Q: The target is a glyoxalase from Anaerolineae: MRLRLELFVKSVPESADFYTRVLGFETVSYQPDNYSVFRLGEIQIALQDRAQLPDDHPLKPQHDERSGLAVEIVLEVDDLDATYARVQNANWPIADELGKRPWGTRDFRVIDPNGLYIRVNELTQ

The starting nanobody, numbered sequentially along its chain, is: QVQLQESGGGLVQAGGSLRLSCAASGSIDEIFNTGWYRQAPGKLRELVAAITSFGLANYADSVKGRFTISRDNAKNTVYLQMNSLKAEDTAVYYCNAIIDVDGVVGNYWGQGTQVTVSS

In silico complex, binder last:
């Protein structure tokens, strides 16, 4: 079984810049007026412009609606400190600073350009 | 390996019609997005039309109302119905698809088919 994320975003160039430059995803295909695909390890994310959705489509955001309400995306990375440094060097705002949590693991948090809450967690067994 | 094969190109009078087909062959798990690009001599390759796996179509402004994209997922084939053709539609038309092959998603292109619209 595999999970794939398909995101309908405000701006494909802006989201692609975040996932590639800030988080280190590789570009599989960049077609901003069509369908763009990015990969990090086993994770695949597709980006489509939300403007391409018909107004009555179930995935069409209501006026200025924040994406991903009640969803936290957890990325488990091999080198948390290197990933944190990458995000800092990209000058992307840190939503919650790198630290050890009460439940025992280290993470930090960022928000993507669409409002998606992302927890970057150290890899566990 | 995966191959995309275009067909249906040729010479047509202005105002006429052509239907392009692109069949994907090989070991294919899923085709996510597929469509057509074109390139005229001395110009950059441009998107003509694309269609998602759930049927959402997107068109270049220059072809809206004249071209229709459709797909037959059972046959792994995408079609471009080209009506009211103009001389400026003359180009090599390339099939493009984003394809999952055994868990690896890749970007694939056909070899191209010539469309020539004469006055």
């Amino acid at each position: 079984m595999r999970l794939r994320l398909e995101l309908f975003v405000k701006s494909v160039p802006e989201s692609a810049d975040f996932y590639t430059r800030v988080l280190g995803f590789e570009t599989v295909s960049y077609q901003p007026d069509n369908y763009s695909v990015f990969r990090l390890g086993e994770i695949q994310i597709a980006l489509q412009d939300r403007a391409q959705l018909p107004d009555d489509h179930p995935l069409k955001p209501q006026h200025d609606e924040r994406s991903g309400l009640a969803v936290e995306i957890v990325l488990e990375v091999d080198d948390l400190d290197a990933t944190y440094a990458r995000v800092q060097n990209a000058n992307w705002p840190i939503a919650d600073e790198l630290g050890k949590r009460p439940w025992g693991t280290r993470d930090f948090r960022v928000i993507d350009p669409n409002g998606l809450y992302i927890r970057v967690n150290e890899l566990t067994q | 390996q995966v191959q995309l094969q275009e067909s249906g190109g040729g010479l047509v009078q202005a105002g006429g019609s052509l239907r392009l087909s692109c069949a994907a062959s090989g070991s294919i798990d899923e085709i996510f997005n597929t469509g057509w690009y074109r390139q005229a001599p001395g110009k950059l390759r441009e998107l003509v039309a694309a269609i998602t796996s759930f049927g959402l179509a997107n068109y270049a402004d220059s072809v809206k109302g004249r071209f229709t994209i459709s797909r037959d997922n059972a046959k792994n084939t995408v079609y471009l119905q080209m009506n009211s053709l103009k001389a400026e539609d003359t180009a090599v038309y390339y099939c493009n698809a984003i394809i999952d092959v055994d868990g690896v998603v890749g970007n694939y292109w056909g070899q191209g088919t010539q469309v020539t619209v004469s006055s």

A: All structures and binding effects here are computed predictions, untested by experiment.

Q: What does L56->Q + G106->N do, in the binder's CDR2 and CDR3?

A: The starting design has no reliable placement on the target, so the old contacts are unknown. This variant ranks lower. It cannot be placed either, leaving the drop unexplained.

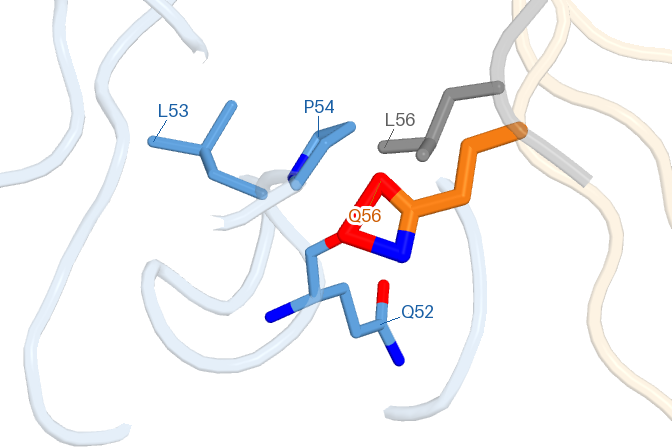
L56->Q near target Q52, L53 and P54, with the old side chain gray, the new one orange and target residues blue. Here and below, any dashes link polar atoms that lie close in one sampled model; a bond that most other predictions lack is treated as absent in the text.

Q: What about D100->Y + N107->Q, both in CDR3?

A: Again there are no dependable contacts to start from. Computed binding goes down. The pair removes a negative charge and adds bulk, but the pose stays uncertain and neither replacement can be singled out.

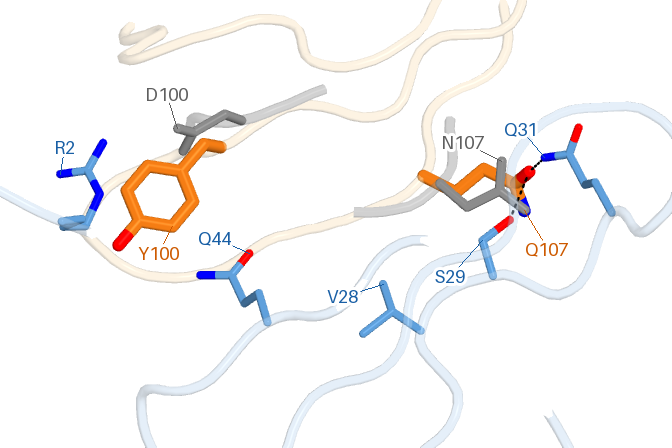
D100->Y + N107->Q with target R2, V28, S29, Q31 and Q44.

Q: And N107->Y alone?

A: It is predicted to destabilize the complex. A large ring may suit this position poorly, though neither version has a trustworthy pose to show why.

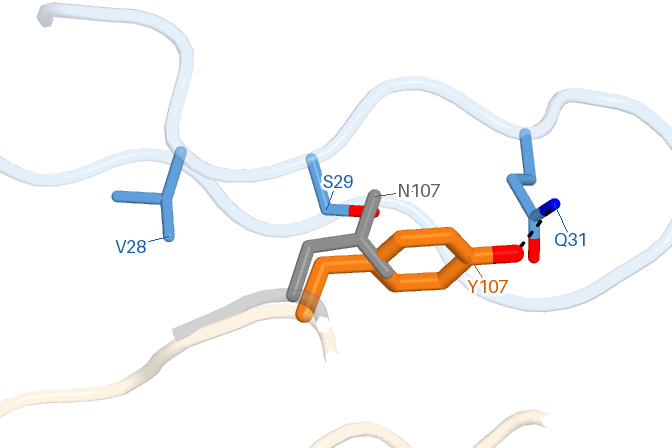
N107->Y beside target V28, S29 and Q31.

Q: How does V105->A + N107->D fare in the same loop?

A: It ranks higher and becomes the parent sequence. A defined pose emerges: the backbone of binder A105 hydrogen-bonds to target Q44, while D107 rests against target S29 and hydrogen-bonds to it. A smaller side chain may let the backbone approach, and aspartate is a good acceptor for a serine hydroxyl, but their contributions cannot be separated.

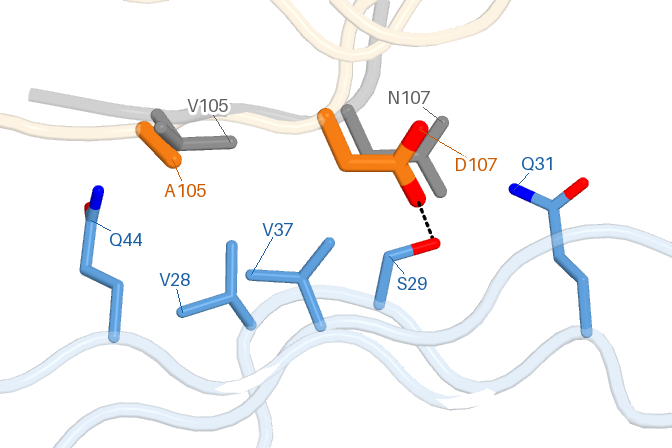
V105->A + N107->D with target V28, S29, Q31, V37 and Q44.

Q: In CDR3, G103 grazes target R2 and Q44, and D107 bonds to target S29. What does G103->K + D107->G do?

A: Computed binding goes down sharply, and the pose becomes unreliable. Glycine cannot make the side-chain bond to target S29, and lysine brings bulk and positive charge near target R2. Either could be responsible.

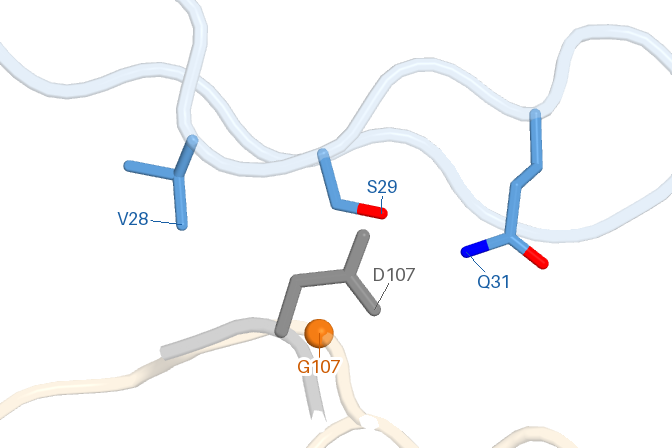
D107->G beside target V28, S29 and Q31.

Q: N33 in CDR1 hydrogen-bonds to target N34 and lies against Y35. What happens with N33->H?

A: The rank is essentially unchanged, and the parent sequence keeps asparagine. Histidine makes both contacts too, suggesting that either polar side chain can fill this role.

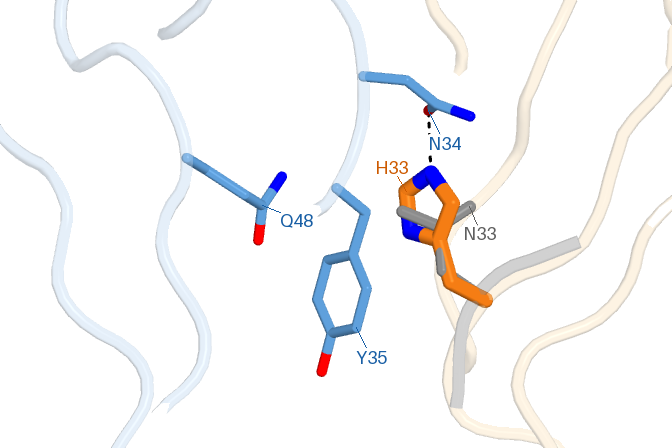
N33->H with target N34, Y35 and Q48.

Q: Its neighbor F32 leans on target R4 and Y35. How about F32->Y?

A: Computed binding holds about level, so phenylalanine stays. Tyrosine meets the same partners, while binder I98 loses contact with target V37. The added hydroxyl appears to offer little.

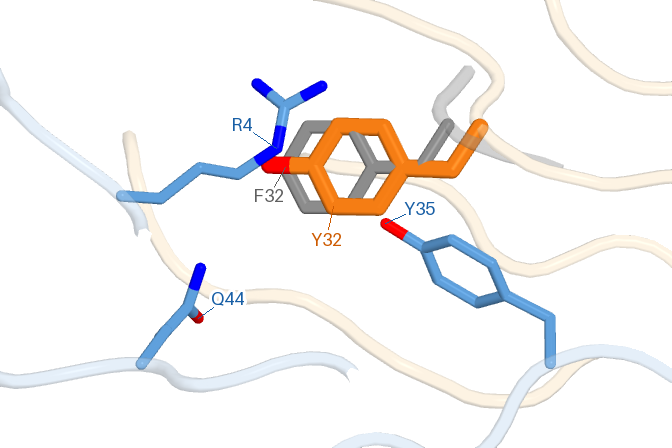
F32->Y with target R4, Y35 and Q44.

Q: What comes of N58->D + G103->D?

A: N58 in CDR2 hydrogen-bonds to the backbone of target D33, and binder G103 lightly brushes target R2 and Q44. The variant ranks far lower, with no dependable pose. Aspartate at 58 lacks the amide's hydrogen-bond donor and could repel target D33, while losing glycine could strain CDR3.

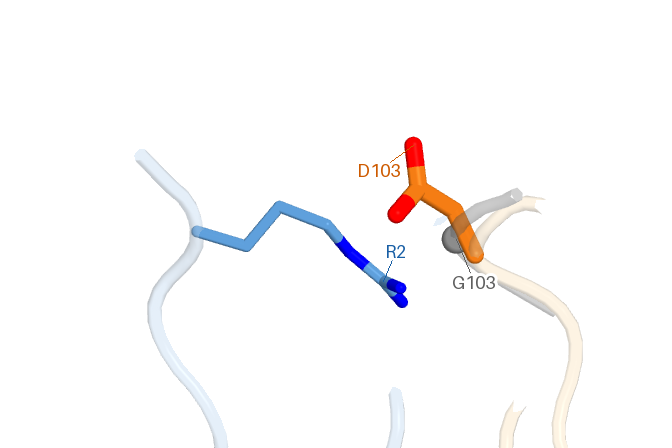
G103->D beside target R2.

Q: V104 in CDR3 only skims target R39 and Q44. What does V104->R do?

A: It is predicted to stabilize the complex and joins the parent sequence. Binder R104 lies against target R39 despite their like charges. Arginines can stack their flat ends, so the added contact may outweigh the repulsion.

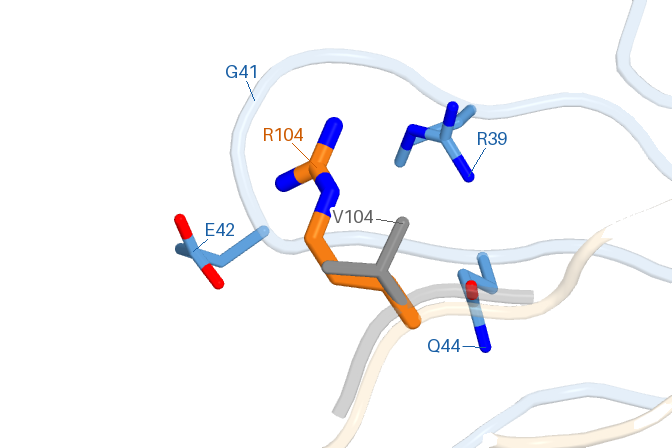
V104->R with target R39, G41, E42 and Q44.

Q: And F32->L + A105->H?

A: Binder F32 contacts target R4 and Y35, and the A105 backbone now hydrogen-bonds to target R39 and Q44. Computed binding goes down steeply. No reliable pose remains. Histidine might crowd that close backbone approach, but this pair alone cannot distinguish that from losing the ring at 32.

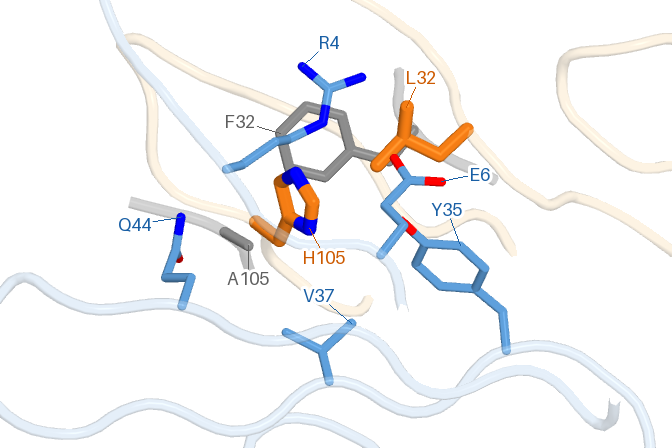
F32->L + A105->H with target R4, E6, Y35, V37 and Q44.

Q: T52 in CDR2 has glancing contact with target Y35 and Q48. How does T52->N compare?

A: It ranks about the same and is not carried forward. Asparagine just reaches target Q48, and binder I98 comes away from target S29. The amide seems to find no useful partner.

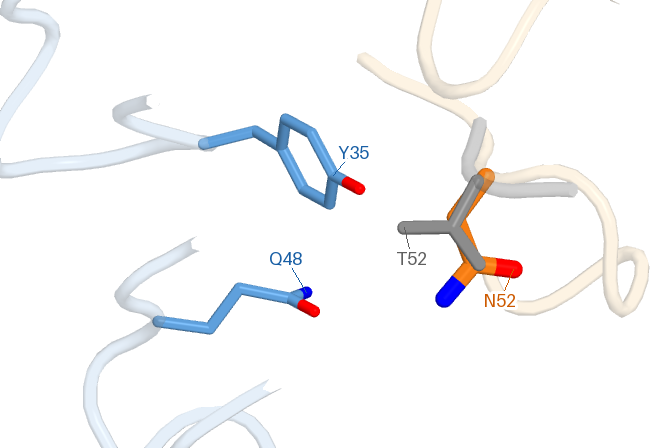
T52->N beside target Y35 and Q48.

Q: What about G103->A, where the binder's glycine skirts target R2 and Q44?

A: This variant ranks lower, even though alanine makes fuller contact with target R2. The loop may need a backbone shape that glycine adopts more easily, which would also fit the variants carrying lysine or aspartate here.

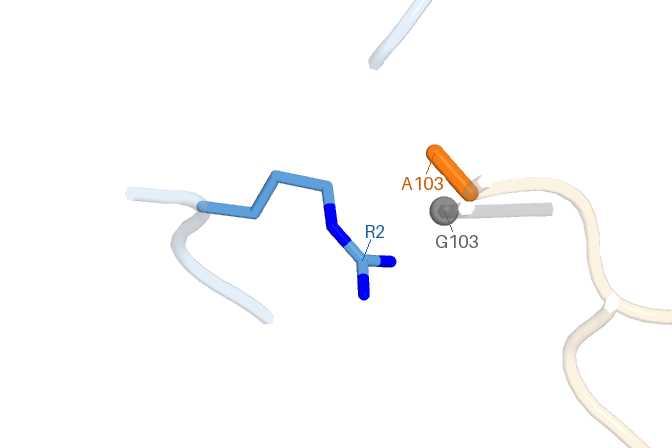
G103->A beside target R2.

Q: N96 in CDR3 hydrogen-bonds to target Q31. What follows from N96->S?

A: Computed binding goes down. Serine keeps the bond, and binder D107 gains one to target Q31, but I98 loses its contact with target S29. The shorter side chain may shift the loop at the expense of packing.

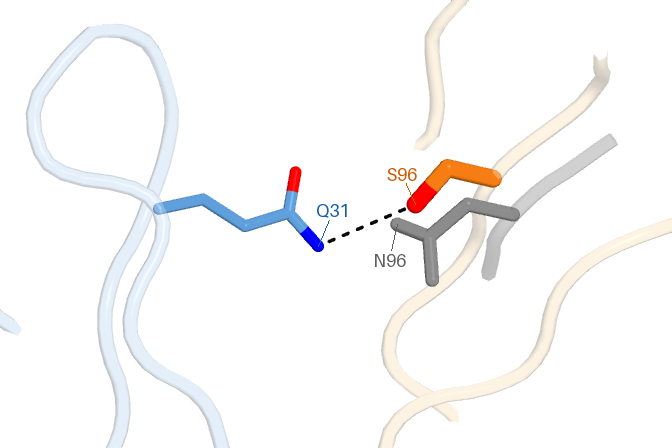
N96->S beside target Q31.

Q: L56 in CDR2 sits at the fringe of target Q48, Q52, L53 and P54. What does L56->V do?

A: The replacement is predicted to destabilize the complex. Valine settles against target P54 and binder F54 against target L53, while binder I98 leaves target S29. These contacts do not clearly explain the drop, since T52->N loses the same I98 contact without evident cost.

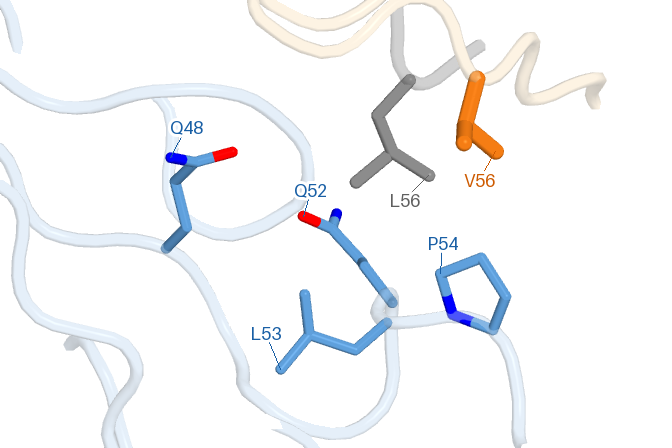
L56->V with target Q48, Q52, L53 and P54.

Q: How does F32->A + G103->A turn out?

A: In the parent sequence, F32 rests on target R4 and Y35, and G103 grazes target R2 and Q44. The pair ranks far lower. Neither alanine holds a steady contact, binder I98 leaves target S29 and V37, and binder R104 moves away from target R39. Binder N58 now meets target Q52, and binder D100 forms a salt bridge with target R4 but nears the like-charged E6. G103->A alone costs less, so stripping position 32 to a methyl group probably adds to the loss.

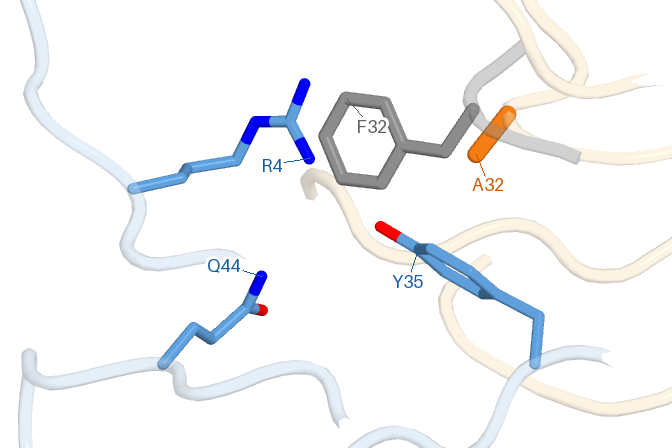
F32->A with target R4, Y35 and Q44.

Q: A50 in CDR2 scarcely reaches target N34. What about A50->Y?

A: Computed binding goes down. Tyrosine presses on target N34 and hydrogen-bonds to Q52, and binder D107 gains a bond to target Q31. However, framework L47 loses target N34, and binder I98 loses target S29 and V37. The large ring seems to make its contacts by displacing others.

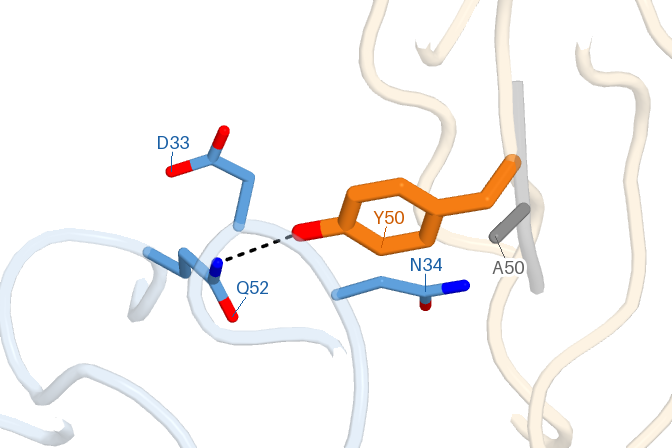
A50->Y with target D33, N34 and Q52.

Q: What does F32->L + D102->R do?

A: Binder F32 lies against target R4 and Y35, while D102 in CDR3 has no lasting target contact. The variant ranks higher and becomes the parent sequence. Leucine retains target Y35, and arginine only brushes target R2, so the contacts neither explain the gain nor assign it to one replacement. Leucine's acceptance here does suggest that A105->H is the main liability in the earlier pair.

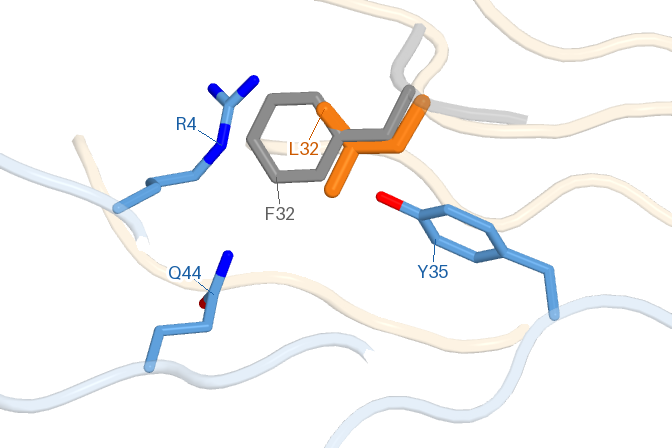
F32->L with target R4, Y35 and Q44.

Q: And T34->I + F54->L?

A: T34 in CDR1 has no consistent target partner, and F54 in CDR2 rests on target F8. Computed binding changes little, and the parent sequence stands. Neither new residue holds a contact, and binder I98 loses target S29 and V37. The contacts leave it unclear why this costs so little.

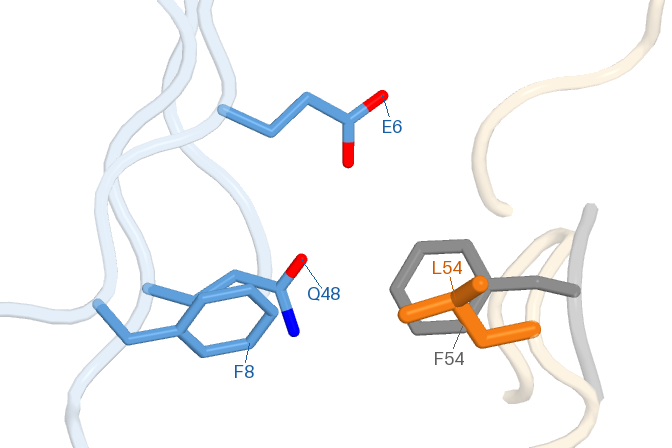
F54->L with target E6, F8 and Q48.

Q: Which design ranks highest overall?

A: The one carrying F32->L + D102->R + V104->R + V105->A + N107->D. It ranks far higher than the start, with moderate confidence in its predicted interface.

Its sequence is: QVQLQESGGGLVQAGGSLRLSCAASGSIDEILNTGWYRQAPGKLRELVAAITSFGLANYADSVKGRFTISRDNAKNTVYLQMNSLKAEDTAVYYCNAIIDVRGRAGDYWGQGTQVTVSS

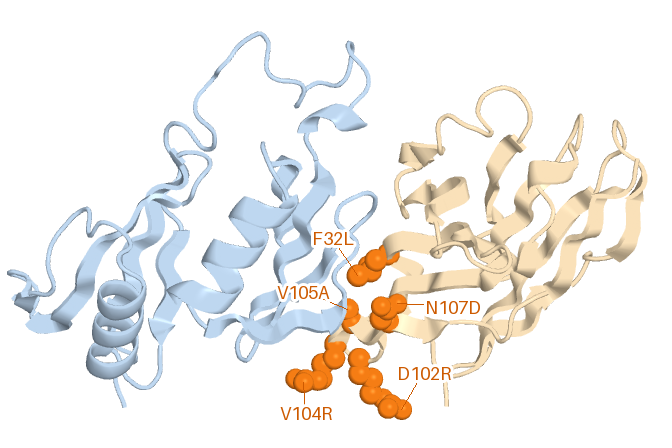
The final complex, with the target pale blue, the binder pale orange and side chains that differ from the start as orange spheres.

Q: What does this target want from a binder?

A: The predictions favor a CDR3 fitted closely against the target's strands. That means glycine at 103, arginine at 104 against target R39, a small residue at 105 whose backbone bonds to target R39 and Q44, and aspartate at 107 bonding to target S29. Binder I98 supplies nonpolar contact with target S29, Y35 and V37, while binder N96 and framework Y37 hydrogen-bond to target Q31.

Around target Y35, they favor a sizable hydrophobic residue at 32 and a polar one at 33 that also bonds to target N34, with binder T52 alongside. Binder L47 covers target D33 and N34, N58 bonds to that aspartate's backbone, and L56 meets target P54. The binder's acidic E30 and D100 pair with target R4 and R2, respectively. The contact between binder F54 and target F8 appears more dispensable.

The predictions disfavor replacing binder G103, shortening 56 or 96, and placing tyrosine at 50 or 107. Alanine at 32 and bulk at 105 also look unfavorable, though that evidence comes from paired replacements.